# Reading mutations in a minibinder for a Knr4/Smi1-like protein

The target is a Knr4/Smi1-like domain-containing protein from Bacteroidota.

Target sequence: MEIIVECDKRLEELYKFSDSILYLGEPILDSRLENLESQIGFKLPEDFKYILKKHNKFSLAGTEVYGLSENYGGSSLDFVYNFEHFEAEQEMPKPFFPFSPDGQGNHYCLDLSKIKDGLCPVVFWQWDIEYEDLADVEECNTNFLDWIGEVMIEWTLEVYDYDGSEK

Starting binder: GLKIKYSKSIPEEHIEELAKEVRKLFGKEADYLSIALKLAAKKGHVQINIYNSRTQGAFGDFFKYSEDKEEFIKNAKEVLKKYKNQ

The two are predicted to dock like this:
């Protein structure tokens, strides 16, 4: 209940942006997310599932949250998870769930090992750092909603106004 | 300018040719692009990530790896054109 209210508040702020820089995908069925959870062997946090179910893939200015679709190819949540965990030369820890690229081969990930009360932190995985201790992986945000607020919205507002014009 | 970071296992001549093709496809916009090429451990495919510092946009996809330079470039260009046309 409280998580859904906070999700809706964050979506209301996101909806203020012009569709010239805001992309919102179509809804998907709960069963698609349930299948993904079964495939990866972890539950996803409630804030992430609620938002992705309403907007399967979304982006602001170019900060993208991956969606789940056969049509998204190498930019689909399941495909990216499989690459980072089973094919990459340096494999992510299994509970790291990549959801947004930084454009340098790195990913913002949910740390699914730390789900508490339907939420989990966001970490930043760098593909070319040889981590000796997982504690060295940068923890960026306390949850997905906070990541949307900071990395997607606040960083975009440093460059663009809500109407999509550059400052 | 154009920056390309890549797995050591990818031959440098592949990267040099790719840089030329990126500049042809994107012209001056290439100067804002950062590209990362992550080769899969079994060398079946390359994950490509593209960041545009002008728009702050990020794009990610995959293409089939090839030891043959011409085939590598052909496969990479298909993804680059997909990025350009979005």
């Amino acid at each position: 209940m409280e998580i859904i209210v906070e999700c809706d508040k964050r979506l209301e702020e996101l909806y203020k942006f012009s569709d010239s820089i805001l992309y919102l995908g179509e809804p998907i069925l709960d069963s698609r997310l349930e299948n993904l959870e079964s495939q990866i062997g972890f539950k996803l946090p409630e804030d992430f599932k609620y938002i992705l179910k309403k907007h399967n893939k979304f982006s602001l200015a170019g900060t993208e949250v991956y969606g789940l679709s056969e049509n998204y190819g190498g930019s689909s949540l399941d495909f990216v998870y499989n690459f980072e965990h089973f094919e990459a030369e340096q494999e992510m820890p299994k509970p790291f769930f990549p959801f947004s690229p930084d454009g340098q081969g790195n990913h913002y990930c949910l740390d699914l090992s730390k789900i508490k009360d339907g939420l989990c932190p966001v970490v930043f995985w760098q593909w070319d750092i040889e981590y000796e201790d997982l504690a060295d992986v940068e923890e960026c945000n306390t949850n997905f909603l906070d990541w949307i607020g900071e990395v997607m919205i606040e960083w975009t507002l440093e460059v663009y106004d809500y109407d999509g014009s550059e400052k | 300018g154009l920056k390309i970071k890549y797995s050591k296992s990818i031959p440098e001549e592949h990267i040099e040719e790719l840089a030329k093709e990126v500049r042809k496809l994107f012209g001056k916009e290439a100067d804002y692009l950062s590209i990362a090429l992550k080769l899969a451990a079994k060398k079946g495919h390359v994950q490509i990530n593209i960041y545009n510092s002008r728009t702050q946009g990020a794009f990610g996809d995959f293409f089939k790896y090839s030891e043959d330079k011409e085939e590598f470039i052909k496969n990479a260009k298909e993804v680059l054109k997909k990025y350009k046309n979005q």

All structures and outcomes here are computed, and none has been tested experimentally.

## Design 1

In the starting binder, our first template, K38 forms a salt bridge with target E84, hydrogen-bonds to the G105 backbone and packs against G105 and W127. What does K38M do?

Prediction: Predicted affinity falls, and no reliable binding arrangement emerges. Methionine has similar reach but probably cannot replace lysine's polar bonds.

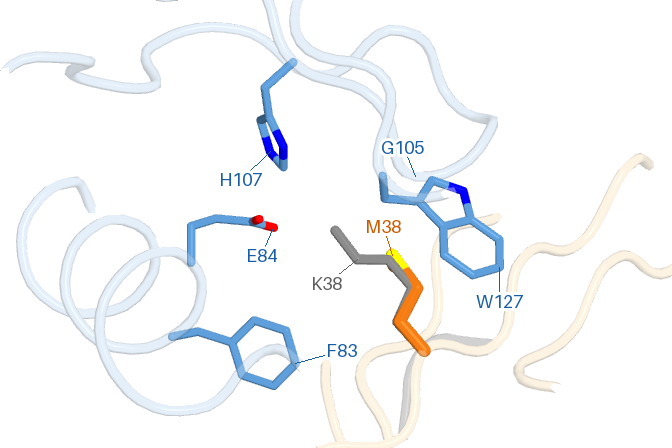
K38M near target E84, G105 and W127, with the old side chain gray, the new one orange and target residues blue. Each close-up shows one of several predicted models, with close polar atoms joined by dashes; the text follows the consensus of the predictions, so the two can differ.

## Design 2

Binder K5 lies against target W127 and pairs with D128, while binder F62 rests on target G74, F79 and F83. How does K5V/F62Y fare?

Prediction: The calculation disfavors it and cannot place the binder with confidence. The lost charge, a hydroxyl in a nonpolar patch, or both could be responsible.

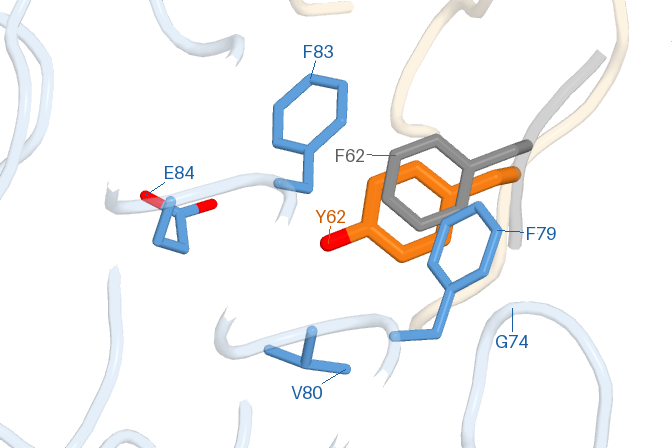
F62Y near target G74, F79 and F83.

## Design 3

On the binder's third strand, N49 contacts target G103 and G105, and I50 grazes G103. What follows from N49S/I50T?

Prediction: The pair is predicted to be harmless, and the template stays. S49 touches target G103 and Q104, while binder T50 and Y51 form backbone hydrogen bonds with G103. These bring no evident net gain.

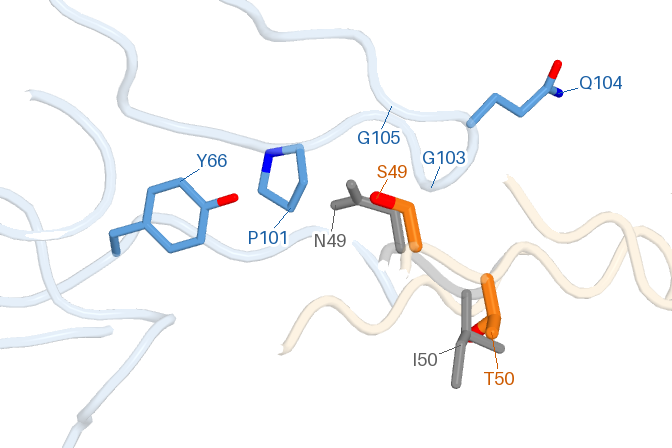
N49S/I50T near target G103, Q104 and G105.

## Design 4

Binder S7, on the first strand, only brushes target E89 and W127. Does S7N matter?

Prediction: Predicted affinity holds steady, so S7 stays. N7 packs against target E89 and hydrogen-bonds to it, but binder N49 loses target G103, perhaps offsetting the gain.

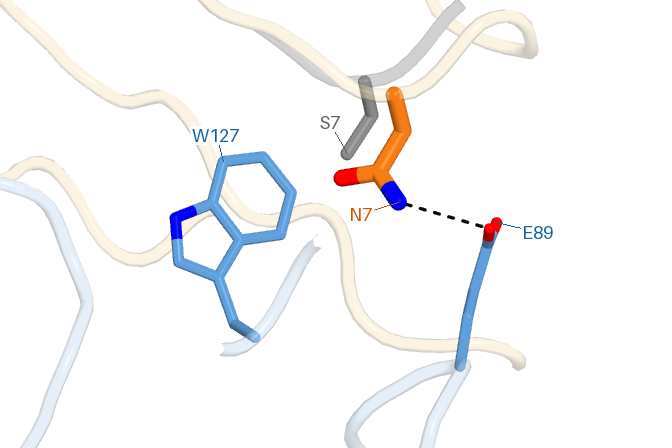
S7N beside target E89 and W127.

## Design 5

Binder K5, also on the first strand, meets target W127 and D128. What happens with K5L alone?

Prediction: It comes out behind in the prediction, with the binder's placement uncertain. Leucine could cover tryptophan but offers the aspartate no polar partner, a likely cause.

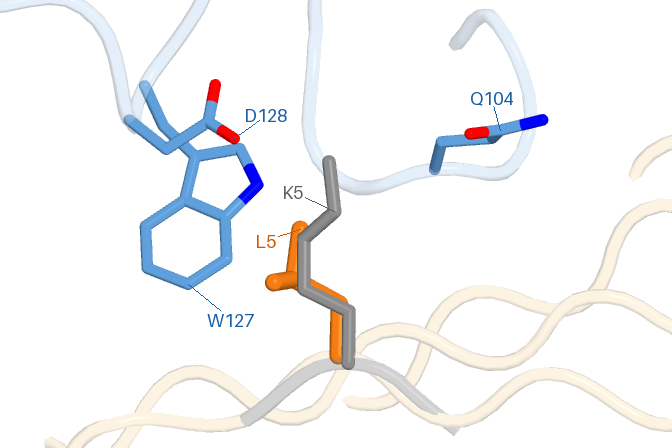
K5L beside target W127 and D128.

## Design 6

Binder K5 contacts target W127 and D128, and binder A36, on the second strand, sits against target Q104. What about K5R/A36L?

Prediction: The pair is expected to reduce affinity, and no dependable complex results. Arginine keeps the charge, but either larger side chain might crowd this area.

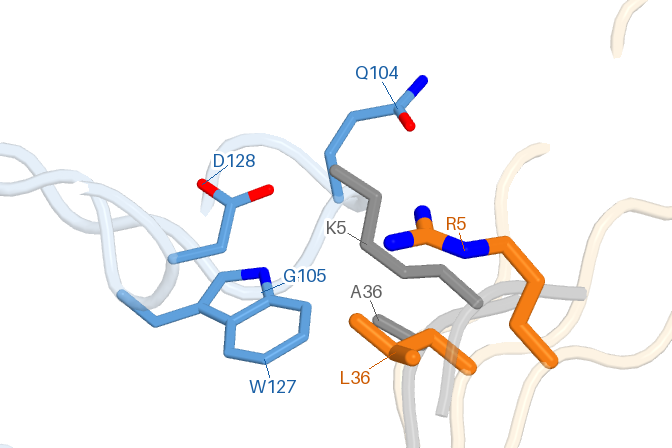
K5R/A36L near target Q104, W127 and D128.

## Design 7

Binder R23, in the first helix, has no lasting target contact. Binder H45, on the third strand, grazes target E87. What does R23K/H45Y do?

Prediction: Predicted affinity rises, and this becomes the template. Y45 packs against target F83 and hydrogen-bonds to E87, while K23 makes no stable contact. Tyrosine's ring and hydroxyl suit these neighbors, although neither mutation is tested alone.

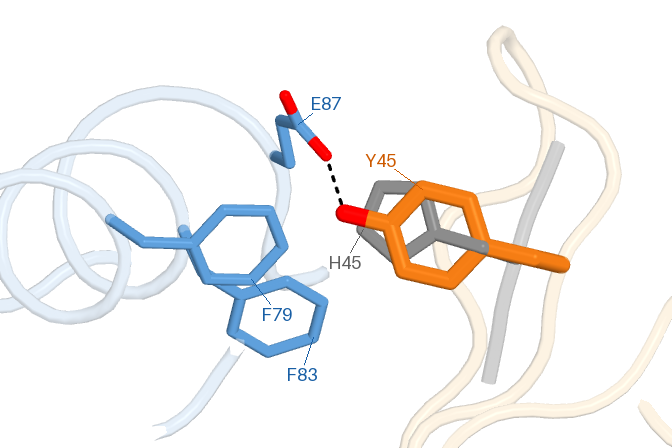
H45Y near target F79, F83 and E87.

## Design 8

Binder N52, on the third strand, makes no persistent target contact. How does N52D compare?

Prediction: The calculation finds little difference, so N52 stays. D52 likewise has no target partner. Elsewhere, binder A41 gains a backbone hydrogen bond with target E87, while binder K43 loses touch with it.

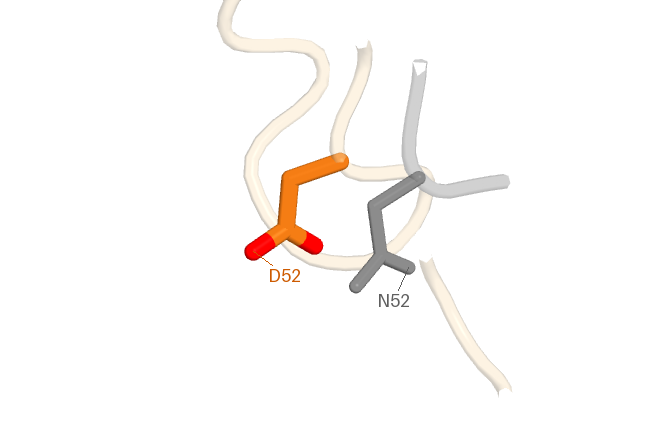
N52D, with no target residue near enough to draw.

## Design 9

Binder Y45 rests on target F83 and hydrogen-bonds to E87. What is the effect of Y45R?

Prediction: It is predicted to be harmless, and the template keeps Y45. R45 packs against target F83 and E87 and forms a salt bridge with E87. Both side chains apparently supply a packing surface with a polar tip.

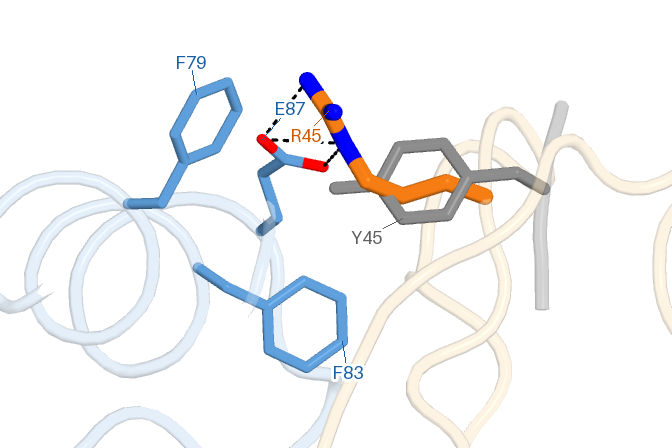
Y45R near target F79, F83 and E87.

## Design 10

In this template, binder K5 packs against target W127 and D128 and retains its salt bridge. What does K5N do?

Prediction: Predicted affinity is about level, and K5 stays. N5 still touches target W127 and hydrogen-bonds to D128. Compared with leucine, this suggests that polar bonding matters more than a full charge.

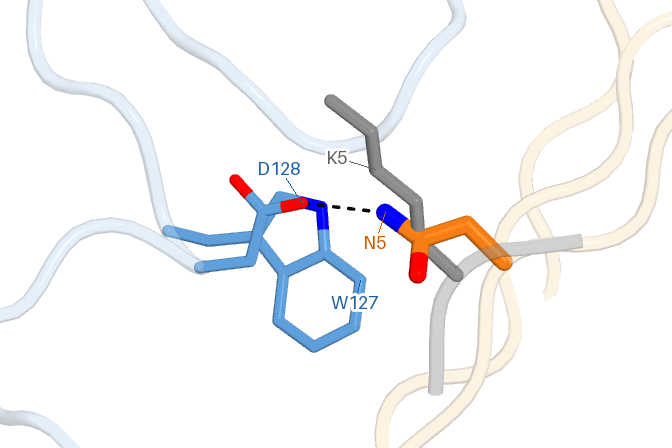
K5N beside target W127 and D128.

## Design 11

Binder K5 pairs with target D128 beside W127, and binder loop residue K43 leans on target E87. How does K5E/K43T fare?

Prediction: The pair is disfavored by the calculation. T43 still touches target E87, while E5 puts a negative charge near D128. Repulsion is plausible, though losing K43's charge could also contribute.

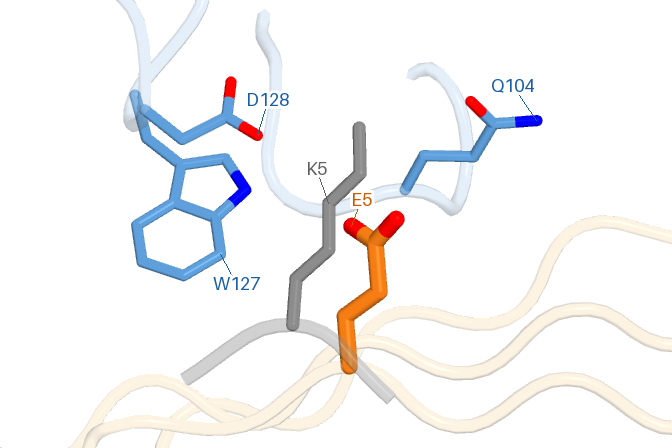
K5E near target Q104, W127 and D128.

## Design 12

Binder A58, on the fourth strand, just reaches target G103. What follows from A58Y?

Prediction: It comes out ahead in the prediction and becomes the template. Y58 hydrogen-bonds to target E64 and packs against P101, so its longer reach may help here. Binder A40 also gains contact with target E87, and binder Q56 hydrogen-bonds to target Y160.

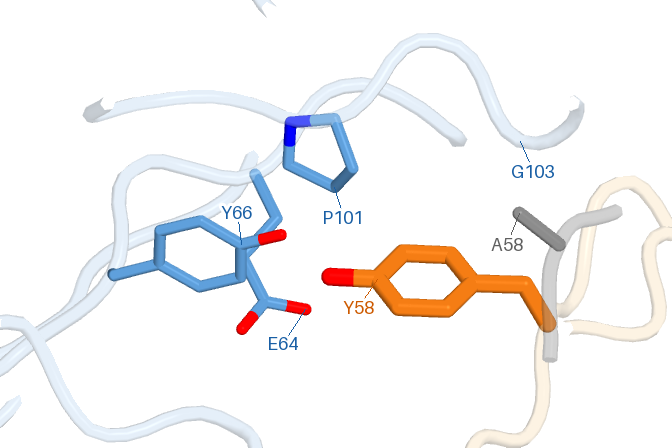
A58Y near target E64, P101 and G103.

## Design 13

Binder L39, on the second strand, lightly touches target E87, A88 and E89. What does L39F do?

Prediction: It is expected to enhance affinity and is carried forward. F39 forms a backbone-to-backbone hydrogen bond with target E89, so the ring may act indirectly by positioning the strand. Binder Y51 gains contact with target Q104, while binder Q56 loses its bond to target Y160.

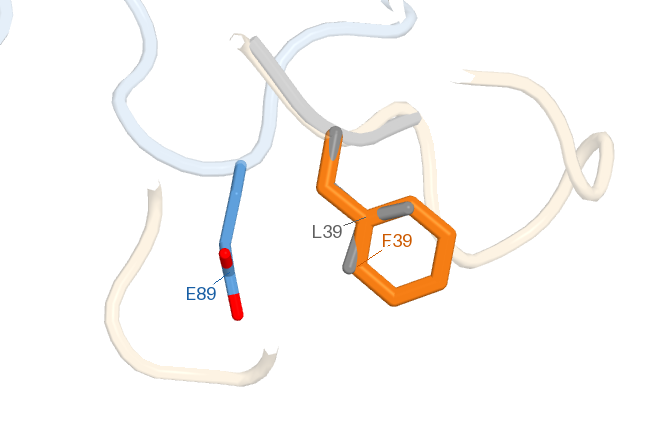
L39F beside target E89.

## Design 14

With F39 present, binder Y58 rests on target G103 and no longer engages E64 or P101. How does Y58A compare?

Prediction: The calculation favors it, and alanine returns to the template. A58 only skims target G103, but binder S7 now packs against target E89, which also hydrogen-bonds to the backbones of binder K8 and S9. Tyrosine's value seems to depend on context, and removing it may let the binder settle differently.

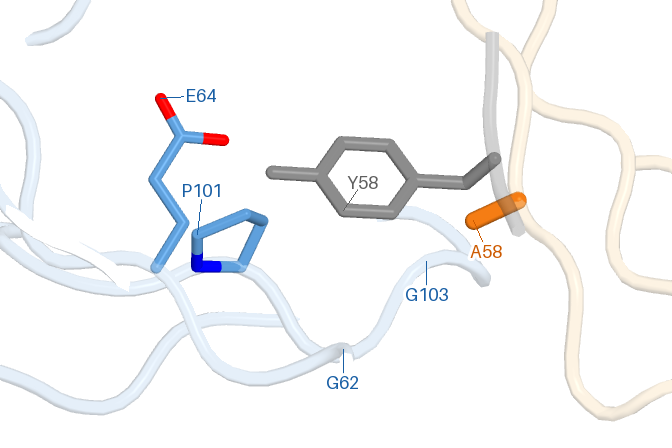
Y58A near target E64, P101 and G103.

## Design 15

Binder N49 now lies against target Q104. What happens with N49D?

Prediction: The mutation is predicted to be harmful, even though binder S7 gains a hydrogen bond to target E89. D49 only grazes target G103 and G105. A negative charge may suit this loop, which includes target D102, less well than a neutral side chain.

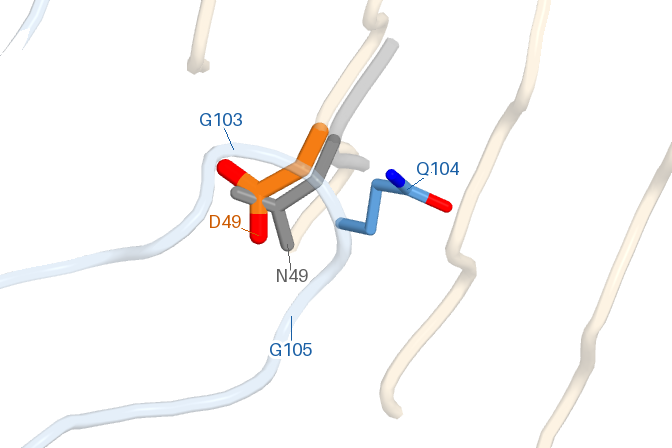
N49D near target G103, Q104 and G105.

## Design 16

Binder F39 shares a backbone hydrogen bond with target E89. What is the effect of F39R?

Prediction: Predicted affinity falls sharply. R39 makes only slight contact with target E87 and E89, and binder S7, K8 and S9 all lose their hold on E89. A hydrophobic side chain probably supports the local shape better, despite the nearby acids.

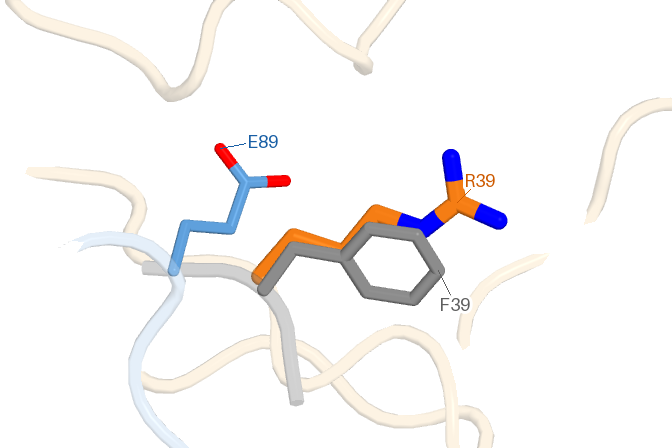
F39R beside target E89.

## Design 17

Binder K38 packs against target F83 and W127, forms a salt bridge with E84 and hydrogen-bonds to the G105 backbone. How does K38Q fare?

Prediction: It comes out far behind in the prediction. Q38 keeps the aromatic packing but loses the polar bonds, and binder residues 7 to 9 release target E89. Together with K38M, this suggests that the charged tip is central.

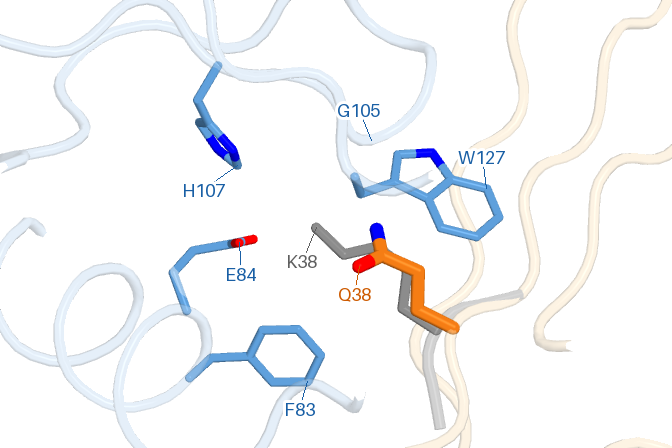
K38Q near target F83, E84, G105 and W127.

## Design 18

Neither binder N52 nor G60, on the fourth strand, has a stable target contact in this template. What does N52D/G60M do?

Prediction: The pair is predicted to be helpful and is kept. M60 packs against target G74, while D52 still has no partner. Binder S34, K38 and Y51 gain packing against target Q104, G105 and G103, respectively. Since N52D alone changed little in an earlier template, methionine's added surface is the likelier cause.

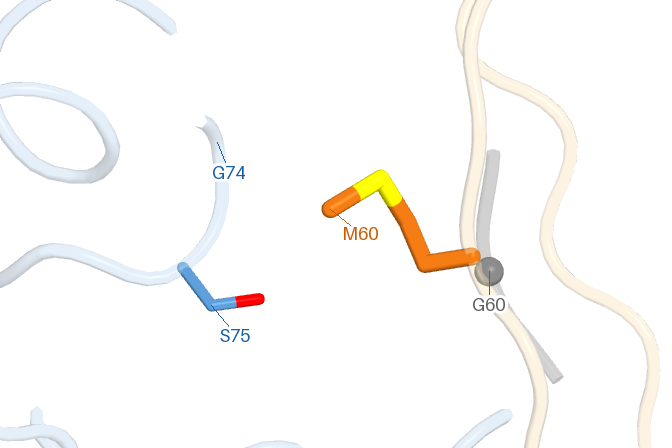
G60M beside target G74 and S75.

## The resulting binder

Design 18 is the best overall, carrying R23K/L39F/H45Y/N52D/G60M. It comes out far ahead of the starting binder in the prediction, with a confidently modelled interface.

Final binder: GLKIKYSKSIPEEHIEELAKEVKKLFGKEADYLSIALKFAAKKGYVQINIYDSRTQGAFMDFFKYSEDKEEFIKNAKEVLKKYKNQ

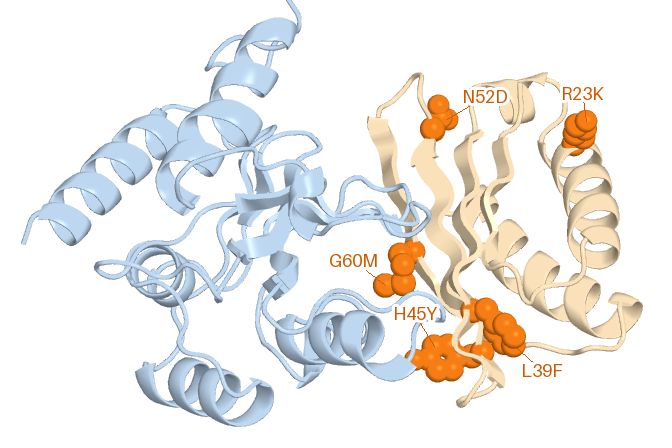
The final complex, with the target pale blue, the binder pale orange and side chains that differ from the start as orange spheres.

## What this target wants

The predictions favor lysine at binder position 38, packing among target F83, G105 and W127 and bonding to E84 and the G105 backbone. Position 5 appears to need a polar partner for target D128, with lysine and asparagine both serving.

Target F83 is covered by binder Y45, Q47 and F62, with F62 also reaching F79 and joining M60 on G74. Position 45 accepts tyrosine or arginine, each able to pack and bond to target E87. Phenylalanine is favored at binder 39, whose backbone engages target E89 along with those of binder K8 and S9. Alanine is preferred at 58 once F39 is present, and a neutral polar residue suits 49, beside the target's G103 to G105 stretch.

The predictions argue against neutralizing binder K38, placing arginine at 39 or aspartate at 49, and using leucine at 5. Valine, arginine and glutamate at 5, Y62, L36 and T43 also warrant caution, though each appears only in a disfavored pair.